Reading a nanobody interface on an ACT domain-containing protein

A phenylalanine sits on a strand of the target, and all three binding loops (CDRs) of the starting nanobody gather around its ring. The target is an ACT domain-containing protein from Fibrobacterota, possibly a single domain of it.

Target sequence: MKIPQVSVFVSNRPGRLQAVCKSLADAGVNLLSLTLADSGEFGLIRLIVSDPEKAVDVLAKAGLSATITDVVACPVNAAIGGLAELLSTAVGSQQIDYMYAYPSTLNGSNIMILRFQDTEKAIEALEATHFKAISKEELLG

Starting nanobody: QLQLVESGGGLVQAGGSMRLSCAASRNIAIPLMGWHRQAPGKQRELVAKIFNGIAEYADSVKGRFTISRDNTKNTVYLQMNSLKVEDTAVYYCAAVLFSRPEYYWGQGTQVTVSS

In silico complex, binder last:
Amino acid sequence: MKIPQVSVFVSNRPGRLQAVCKSLADAGVNLLSLTLADSGEFGLIRLIVSDPEKAVDVLAKAGLSATITDVVACPVNAAIGGLAELLSTAVGSQQIDYMYAYPSTLNGSNIMILRFQDTEKAIEALEATHFKAISKEELLG
Amino acid sequence: QLQLVESGGGLVQAGGSMRLSCAASRNIAIPLMGWHRQAPGKQRELVAKIFNGIAEYADSVKGRFTISRDNTKNTVYLQMNSLKVEDTAVYYCAAVLFSRPEYYWGQGTQVTVSS
């Protein structure tokens, strides 16, 4: 039910994102999704990768601050209003710290990655709906 | 809720030394910890920070102040030597978490350097 997101803290200098991506590629870690939260001075790179534990190890050896953050992957109907439908359930009452789209679909559905303040409560709320959280095995293959 | 608790401030004579401590209330990974200060009537300014294991200092304190960090306790320290009257300020502990790219601040501790 929980997806291991890799969170990487970087300085806001040219080439830092490139260095992260190259380190992962050299280690054979496939990058499946990426988003960047930026404050002008530094950035937080949020990654879904094929091997999260290896990614954290590789990035730590490269001198970068990285950790695993638990997130939830929700299928969202690709039709108009799909995300609004998800948020109209008890899931929408949970406190969401951030969200981003996953670039691939699964069984015709779009995939939304969500970080909740209370992940366990959010999973319980999802289980009370017809939405099925995507497992790590389903998402990462 | 993260809380940053500063200690070690007070009154010191010019030329003296003082050590500040700041402990984070949670045992979580914190990519950046550091110190800022605000003198009366002035804007808050960076003093020192540790980011990716690398210390950075404001020019005005370089060579006199040393920042260090104990990751097992999530505690950051500021050793202040050769203190000057212009170092008088409220010193704030600062941290940035993996949750968002914004500073969390402590309540501040007063450092007063008398001539």
């Amino acid at each position: 039910m929980k997806i291991p997101q890799v969170s990487v803290f970087v300085s806001n200098r040219p080439g830092r994102l490139q260095a992260v991506c190259k380190s992962l590629a050299d280690a054979g870690v496939n990058l499946l999704s990426l988003t960047l939260a930026d404050s002008g001075e530094f950035g937080l790179i949020r990654l879904i990768v094929s091997d999260p534990e290896k990614a954290v190890d590789v990035l730590a050896k490269a001198g970068l601050s990285a950790t695993i953050t638990d997130v939830v992957a929700c299928p969202v109907n690709a039709a108009i209003g799909g995300l609004a439908e998800l948020l109209s359930t008890a899931v929408g009452s949970q406190q969401i710290d951030y969200m981003y789209a996953y670039p691939s679909t699964l069984n015709g559905s779009n995939i939304m990655i969500l970080r909740f303040q209370d992940t366990e409560k959010a999973i319980e709320a999802l289980e009370a709906t017809h939405f099925k959280a995507i497992s790590k095995e389903e998402l990462l293959g | 809720q993260l809380q940053l608790v500063e200690s070690g401030g007070g009154l010191v004579q010019a030329g003296g030394s003082m050590r500040l401590s700041c402990a984070a209330s949670r045992n979580i990974a914190i990519p950046l910890m550091g110190w800022h200060r605000q003198a009366p009537g002035k804007q808050r300014e960076l003093v020192a920070k540790i980011f990716n294991g690398i210390a950075e200092y404001a020019d005005s304190v370089k060579g006199r102040f040393t920042i260090s960090r104990d990751n097992t306790k999530n505690t950051v320290y500021l050793q202040m030597n050769s203190l000057k009257v212009e170092d008088t300020a409220v010193y704030y502990c600062a941290a940035v978490l993996f949750s968002r790219p914004e500073y969390y601040w402590g309540q501040g501790t007063q450092v007063t350097v008398s001539s």

Every structure and binding effect described here is a computational prediction, not a measurement. Residues are numbered sequentially along each chain, with no antibody numbering scheme. Each variant carries one mutation in the working design, meaning the best binder so far.

Problem. Is the p.Ser99Tyr variant predicted to strengthen or weaken binding?

Solution. Neither; predicted binding stays about the same. Ser99, in the binder's CDR3, hydrogen-bonds to target Arg46 through the backbone, and tyrosine keeps that bond. A backbone contact need not depend on the side chain, which may explain the tolerance. Serine stays.

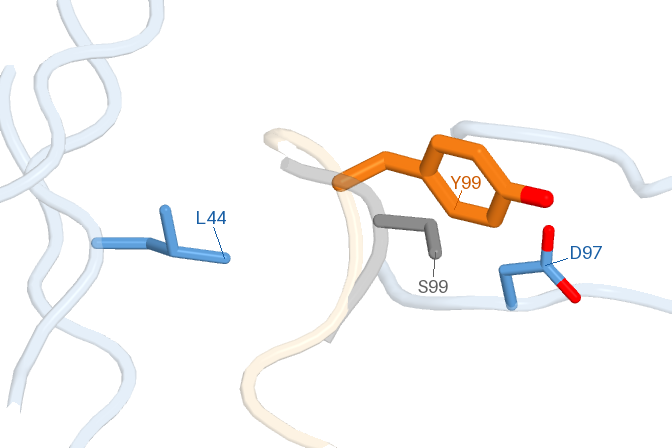
The p.Ser99Tyr site with target Leu44 and Asp97, showing the old side chain in gray, the new one in orange and target residues in blue. These views use one predicted model apiece and draw its polar contacts as dashes; the text counts only contacts that most of the models share.

Problem. Does p.Ser99Gly damage the interface?

Solution. Yes, binding likely suffers greatly. Serine offers the backbone bond to target Arg46, while the glycine variant cannot be placed reliably on the target. Glycine's flexibility may unsettle the loop that presents this bond.

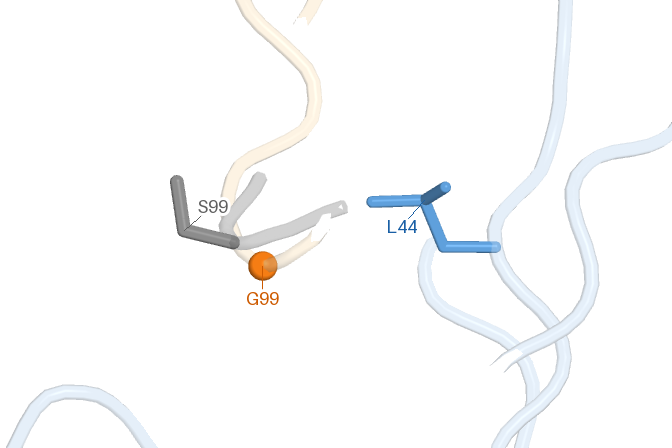
The p.Ser99Gly site with target Leu44.

Problem. Say plainly whether p.Leu97Thr helps or harms predicted binding.

Solution. It helps. Both leucine and threonine at this CDR3 position only graze target Leu44, so the contacts do not explain the gain. A smaller, polar side chain may suit the loop itself. Thr97 joins the working design.

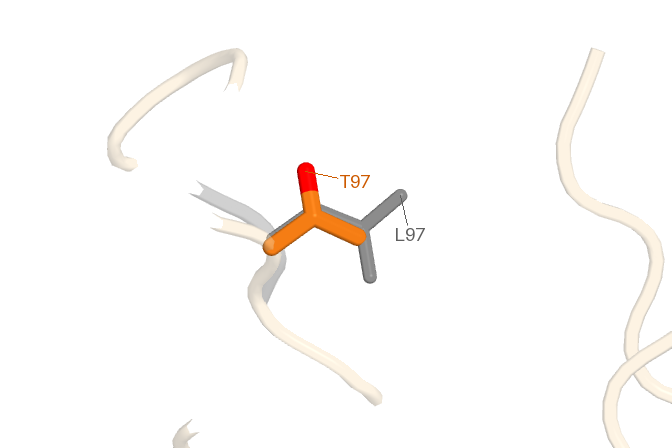
The p.Leu97Thr site, with no target residue close enough to draw.

Problem. Sort p.Pro101Asn into one of three predicted bins: stronger binder, weaker binder or no change.

Solution. Weaker binder, by prediction. Pro101 of CDR3 nestles against target Ala37, Asp38, Ser39, Phe42, Gly43 and Leu44, with a backbone hydrogen bond to Ser39. Asparagine keeps only Ala37 and Leu44, and binder Leu32 parts from target Phe42. Proline's compact, rigid ring seems to fit this patch better than a polar amide does.

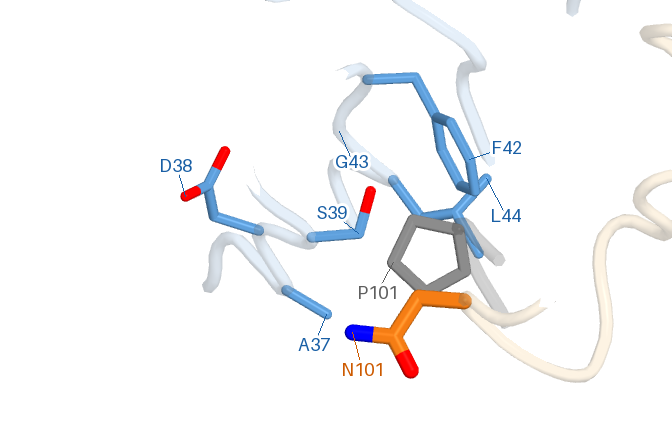
The p.Pro101Asn site with target Ala37, Asp38, Ser39, Phe42, Gly43 and Leu44.

Problem. Compared with the working design, does p.Ser99Asp improve predicted binding?

Solution. No, predicted binding is on a par. Aspartate retains the backbone bond to target Arg46 and adds a salt bridge to target Arg115. The cost of pulling water away from the charges may cancel the benefit of pairing them. The working design keeps serine.

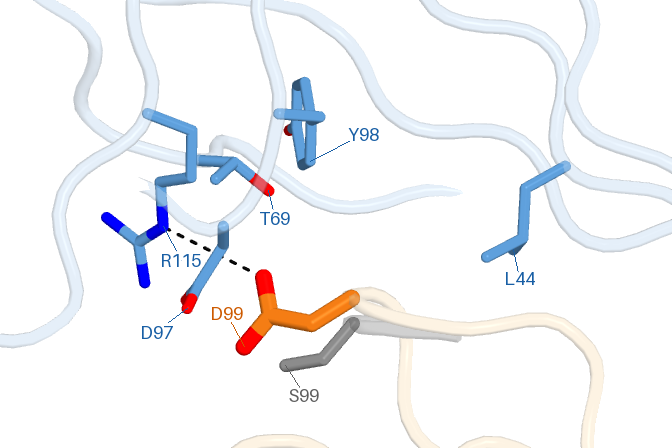
The p.Ser99Asp site with target Leu44, Thr69, Asp97, Tyr98 and Arg115.

Problem. Is p.Pro31Leu predicted to strengthen or weaken binding?

Solution. It is predicted to weaken it sharply. Pro31 of CDR1 rests on target Phe9, the phenylalanine at the heart of the site, whereas leucine finds no lasting contact. The salt bridge from binder Lys49 to target Glu41 also goes, as does the hydrogen bond from binder Asn52 to the backbone of target Gly63. These losses in CDR2 suggest that the binder sits differently.

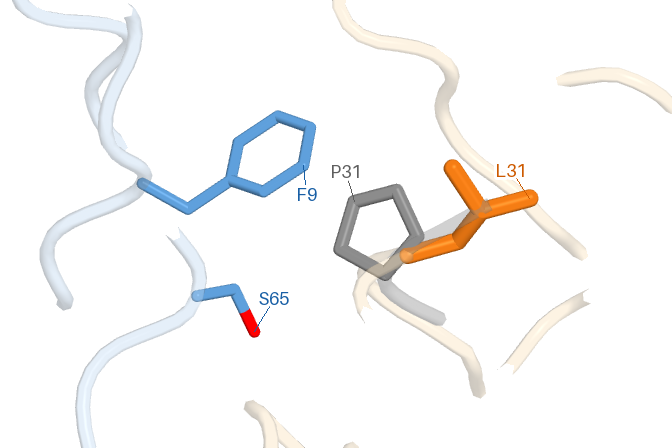
The p.Pro31Leu site with target Phe9 and Ser65.

Problem. Would p.Thr97Tyr damage the interface?

Solution. Yes, predicted binding suffers badly. Tyrosine, like threonine, hardly reaches target Leu44, and binder Phe98 even gains contact with that residue. The contacts leave the drop unexplained, though a bulky ring may be hard for CDR3 to accommodate here.

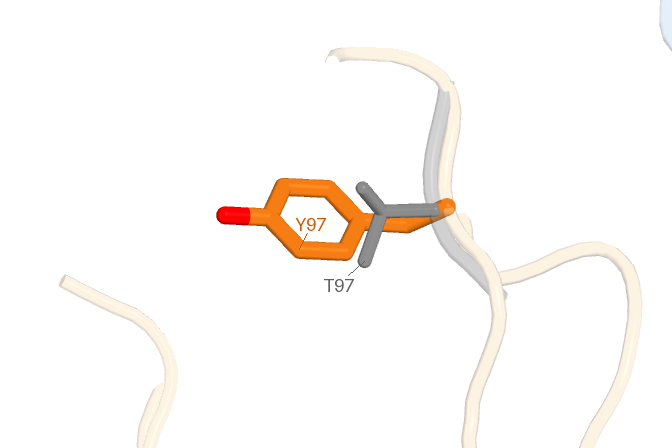
The p.Thr97Tyr site, with no target residue near enough to show.

Problem. Does p.Pro31Ile help or harm predicted binding?

Solution. It harms. Isoleucine still lies against target Phe9, but binder Leu32 and Phe98 both lose that ring, and binder Asn52 loses its bond to target Gly63. A replacement can preserve its own contact while other parts of the binder give up theirs.

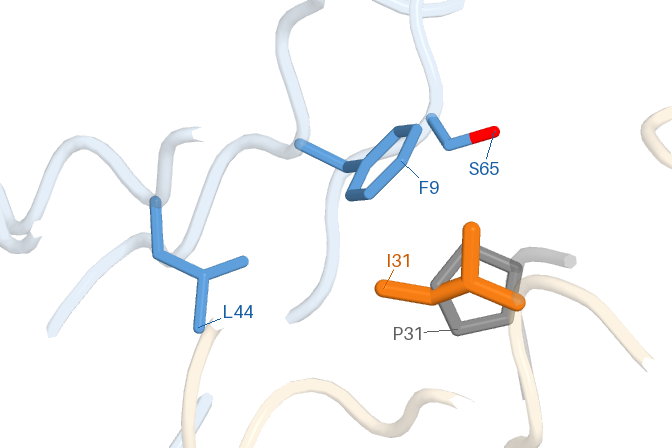
The p.Pro31Ile site with target Phe9, Leu44 and Ser65.

Problem. Which predicted bin takes p.Thr97Met: stronger binder, weaker binder or no change?

Solution. Weaker binder, as modelled. Methionine trades a glancing touch on target Leu44 for one on target Phe9. Binder Phe51 gains contact with target Phe42, and binder Asn52 switches its hydrogen bond from target Gly63 to Ser65. Meanwhile binder Leu32 leaves target Phe9, and binder Pro101 leaves target Asp38. The longer side chain appears to act indirectly, by rearranging the interface.

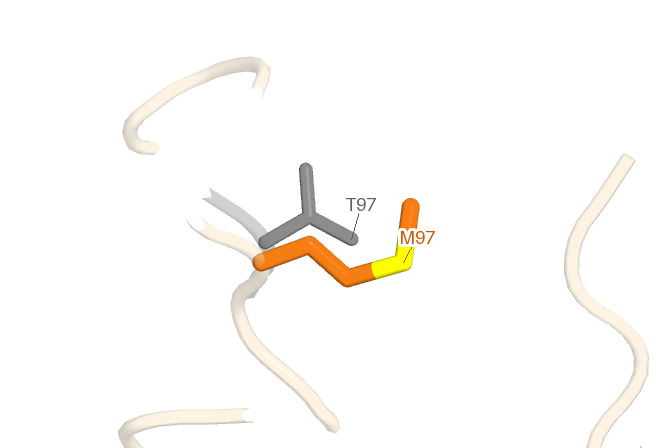
The p.Thr97Met site, with no target residue within drawing range.

Problem. Does p.Pro101Met improve on the working design's predicted binding?

Solution. No, predicted binding declines steeply. Methionine keeps target Ala37, Phe42, Gly43 and Leu44 and reaches Phe9, but gives up Asp38 and Ser39, backbone bond included. The bonds from binder Asn52 to target Gly63 and from binder Ser99 to target Arg46 vanish too. New packing of binder Phe51 on target Ser11 and binder Phe98 on target Leu44 apparently cannot compensate.

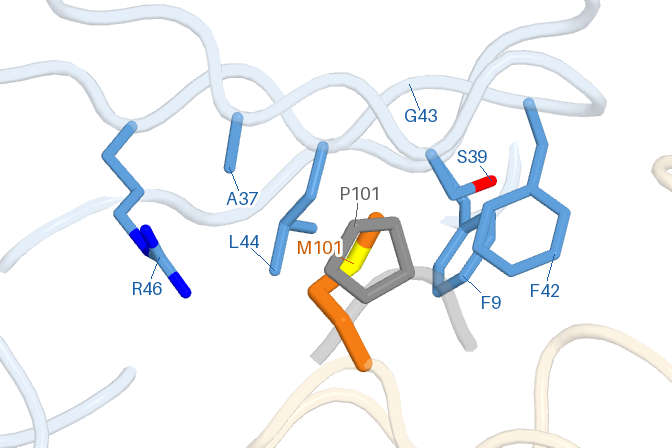
The p.Pro101Met site with target Phe9, Ala37, Ser39, Phe42, Gly43, Leu44 and Arg46.

Problem. Is p.Tyr103Phe expected to strengthen or weaken binding?

Solution. It is expected to weaken it. Either ring at this CDR3 position leans on target Phe42, so the contacts do not show why. Tyr103 hydrogen-bonds to target Glu41 in the starting design, which hints at a role for the hydroxyl, although that bond is not seen in the working design.

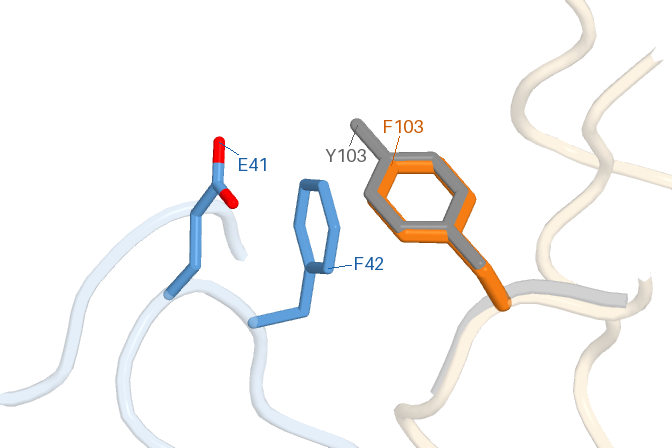
The p.Tyr103Phe site with target Glu41 and Phe42.

Problem. Is the interface damaged by p.Pro31Met?

Solution. Yes, binding likely suffers heavily. Proline sits against target Phe9, but the methionine variant yields no trustworthy bound model, so its contacts cannot be read. CDR1 may need the backbone restraint that proline supplies.

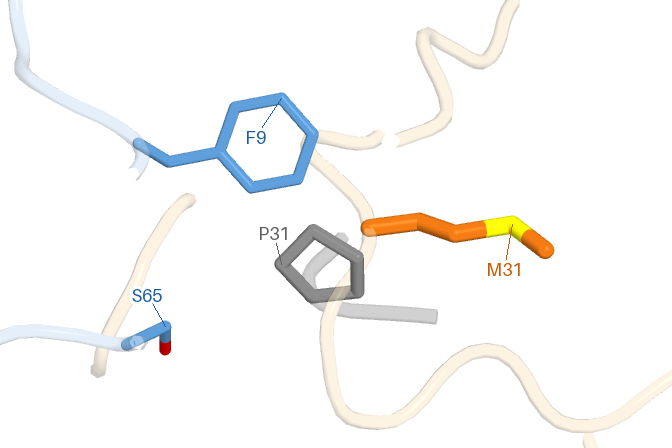
The p.Pro31Met site with target Phe9 and Ser65.

Problem. Say plainly whether p.Pro31Asn helps or harms predicted binding.

Solution. It harms, by a wide margin. This variant also has no dependable placement on the target. Asparagine lacks proline's rigidity and offers less nonpolar surface to target Phe9. Since the hydrophobic replacements fall short too, proline's shape probably matters more than its oiliness alone.

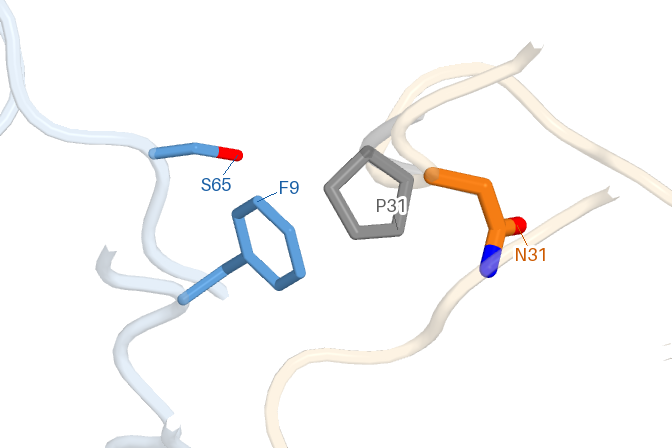
The p.Pro31Asn variant laid onto the working design's pose, with target Phe9 and Ser65.

Problem. Classify p.Thr97Ile by prediction: stronger binder, weaker binder or no change.

Solution. A weaker binder is predicted. Threonine's faint touch on target Leu44 gives way to no stable contact, too small a change to explain the result. Isoleucine branches at the same carbon as threonine, so small size or the hydroxyl, more than branching, may be what suits this position.

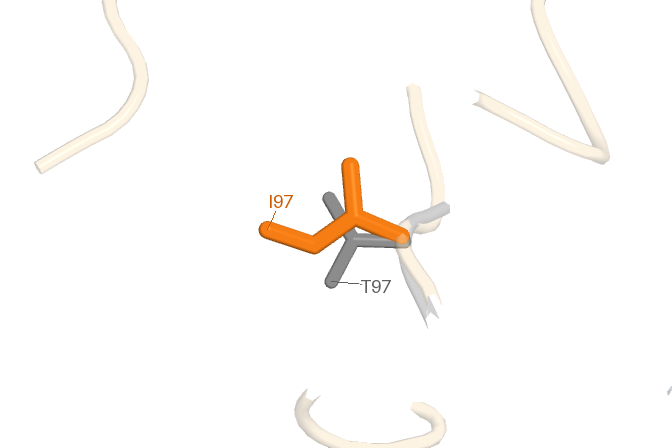
The p.Thr97Ile site, with no target residue close enough to appear.

Problem. Set against the working design, does p.Leu32Phe improve predicted binding?

Solution. No, predicted binding declines. Leucine and phenylalanine at this CDR1 position both meet target Phe9 and Phe42, so the partners alone give no explanation. Leucine may simply fit beside those rings better than a larger, flat side chain does.

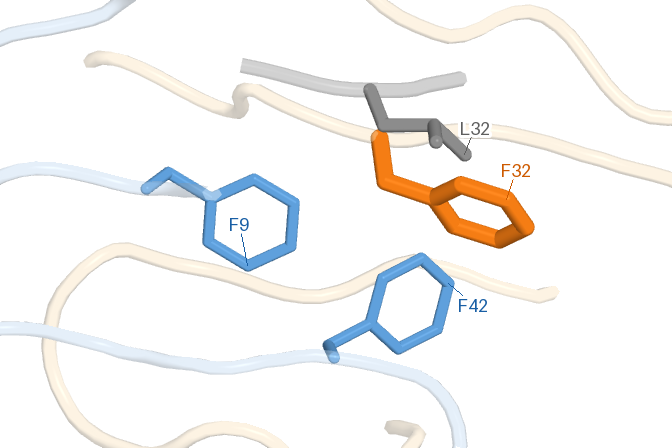
The p.Leu32Phe site with target Phe9 and Phe42.

Problem. Is p.Phe51Glu predicted to strengthen or weaken binding?

Solution. It is predicted to strengthen it. Phe51 of CDR2 presses against target Phe9 and Ser65. Glutamate keeps the Phe9 contact, presumably through its carbon stem, and hydrogen-bonds to Ser65. A polar partner plausibly suits that loop serine better than an aromatic ring does. Glu51 joins the working design.

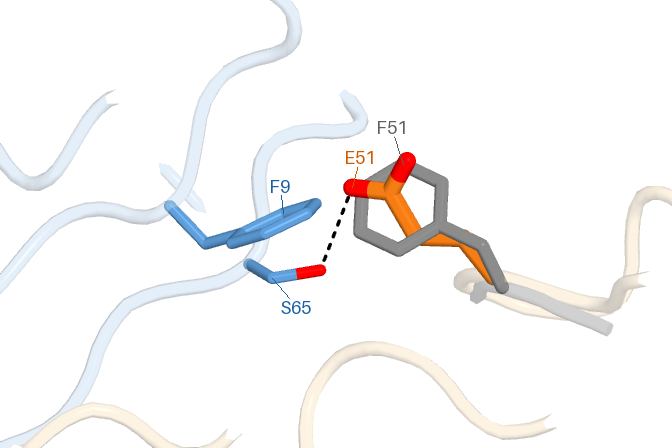
The p.Phe51Glu site with target Phe9 and Ser65.

The best design overall is p.Leu97Thr + p.Phe51Glu. It is predicted to bind far better than the starting nanobody, and its interface is modelled with confidence.

Final sequence: QLQLVESGGGLVQAGGSMRLSCAASRNIAIPLMGWHRQAPGKQRELVAKIENGIAEYADSVKGRFTISRDNTKNTVYLQMNSLKVEDTAVYYCAAVTFSRPEYYWGQGTQVTVSS

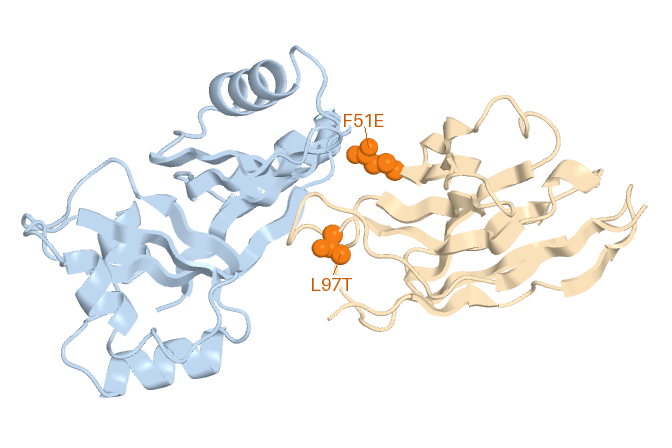
The whole final complex, with the target in pale blue, the binder in pale orange and the side chains of p.Leu97Thr + p.Phe51Glu as orange spheres.

The predictions favor a binder that covers target Phe9 and Phe42 with closely fitted side chains. Binder Pro31 meets Phe9, binder Leu32 and Val96 span both rings, and binder Tyr103 rests on Phe42. Binder Phe98 lies across target Ser7 to Phe9 and Ser65 to Thr67, while binder Pro101 fills the patch around target Ser39 and Phe42. Around this core, binder Lys49 pairs with target Glu41, and binder Glu51, Asn52 and Ser99 hydrogen-bond to target Ser65, Gly63 and Arg46, respectively. The case for binder Lys49, Asn52, Val96 and Phe98 rests on contacts alone, since no variant alters them.

On the binder, the predictions favor proline at 31 and 101, leucine over phenylalanine at 32, glutamate over phenylalanine at 51, and tyrosine with its hydroxyl at 103. Position 99 accepts serine, tyrosine or aspartate, and position 97 does best with small, polar threonine despite scarcely meeting the target. The predictions argue against replacing either proline, putting glycine at 99, or placing a larger, more hydrophobic side chain at 97.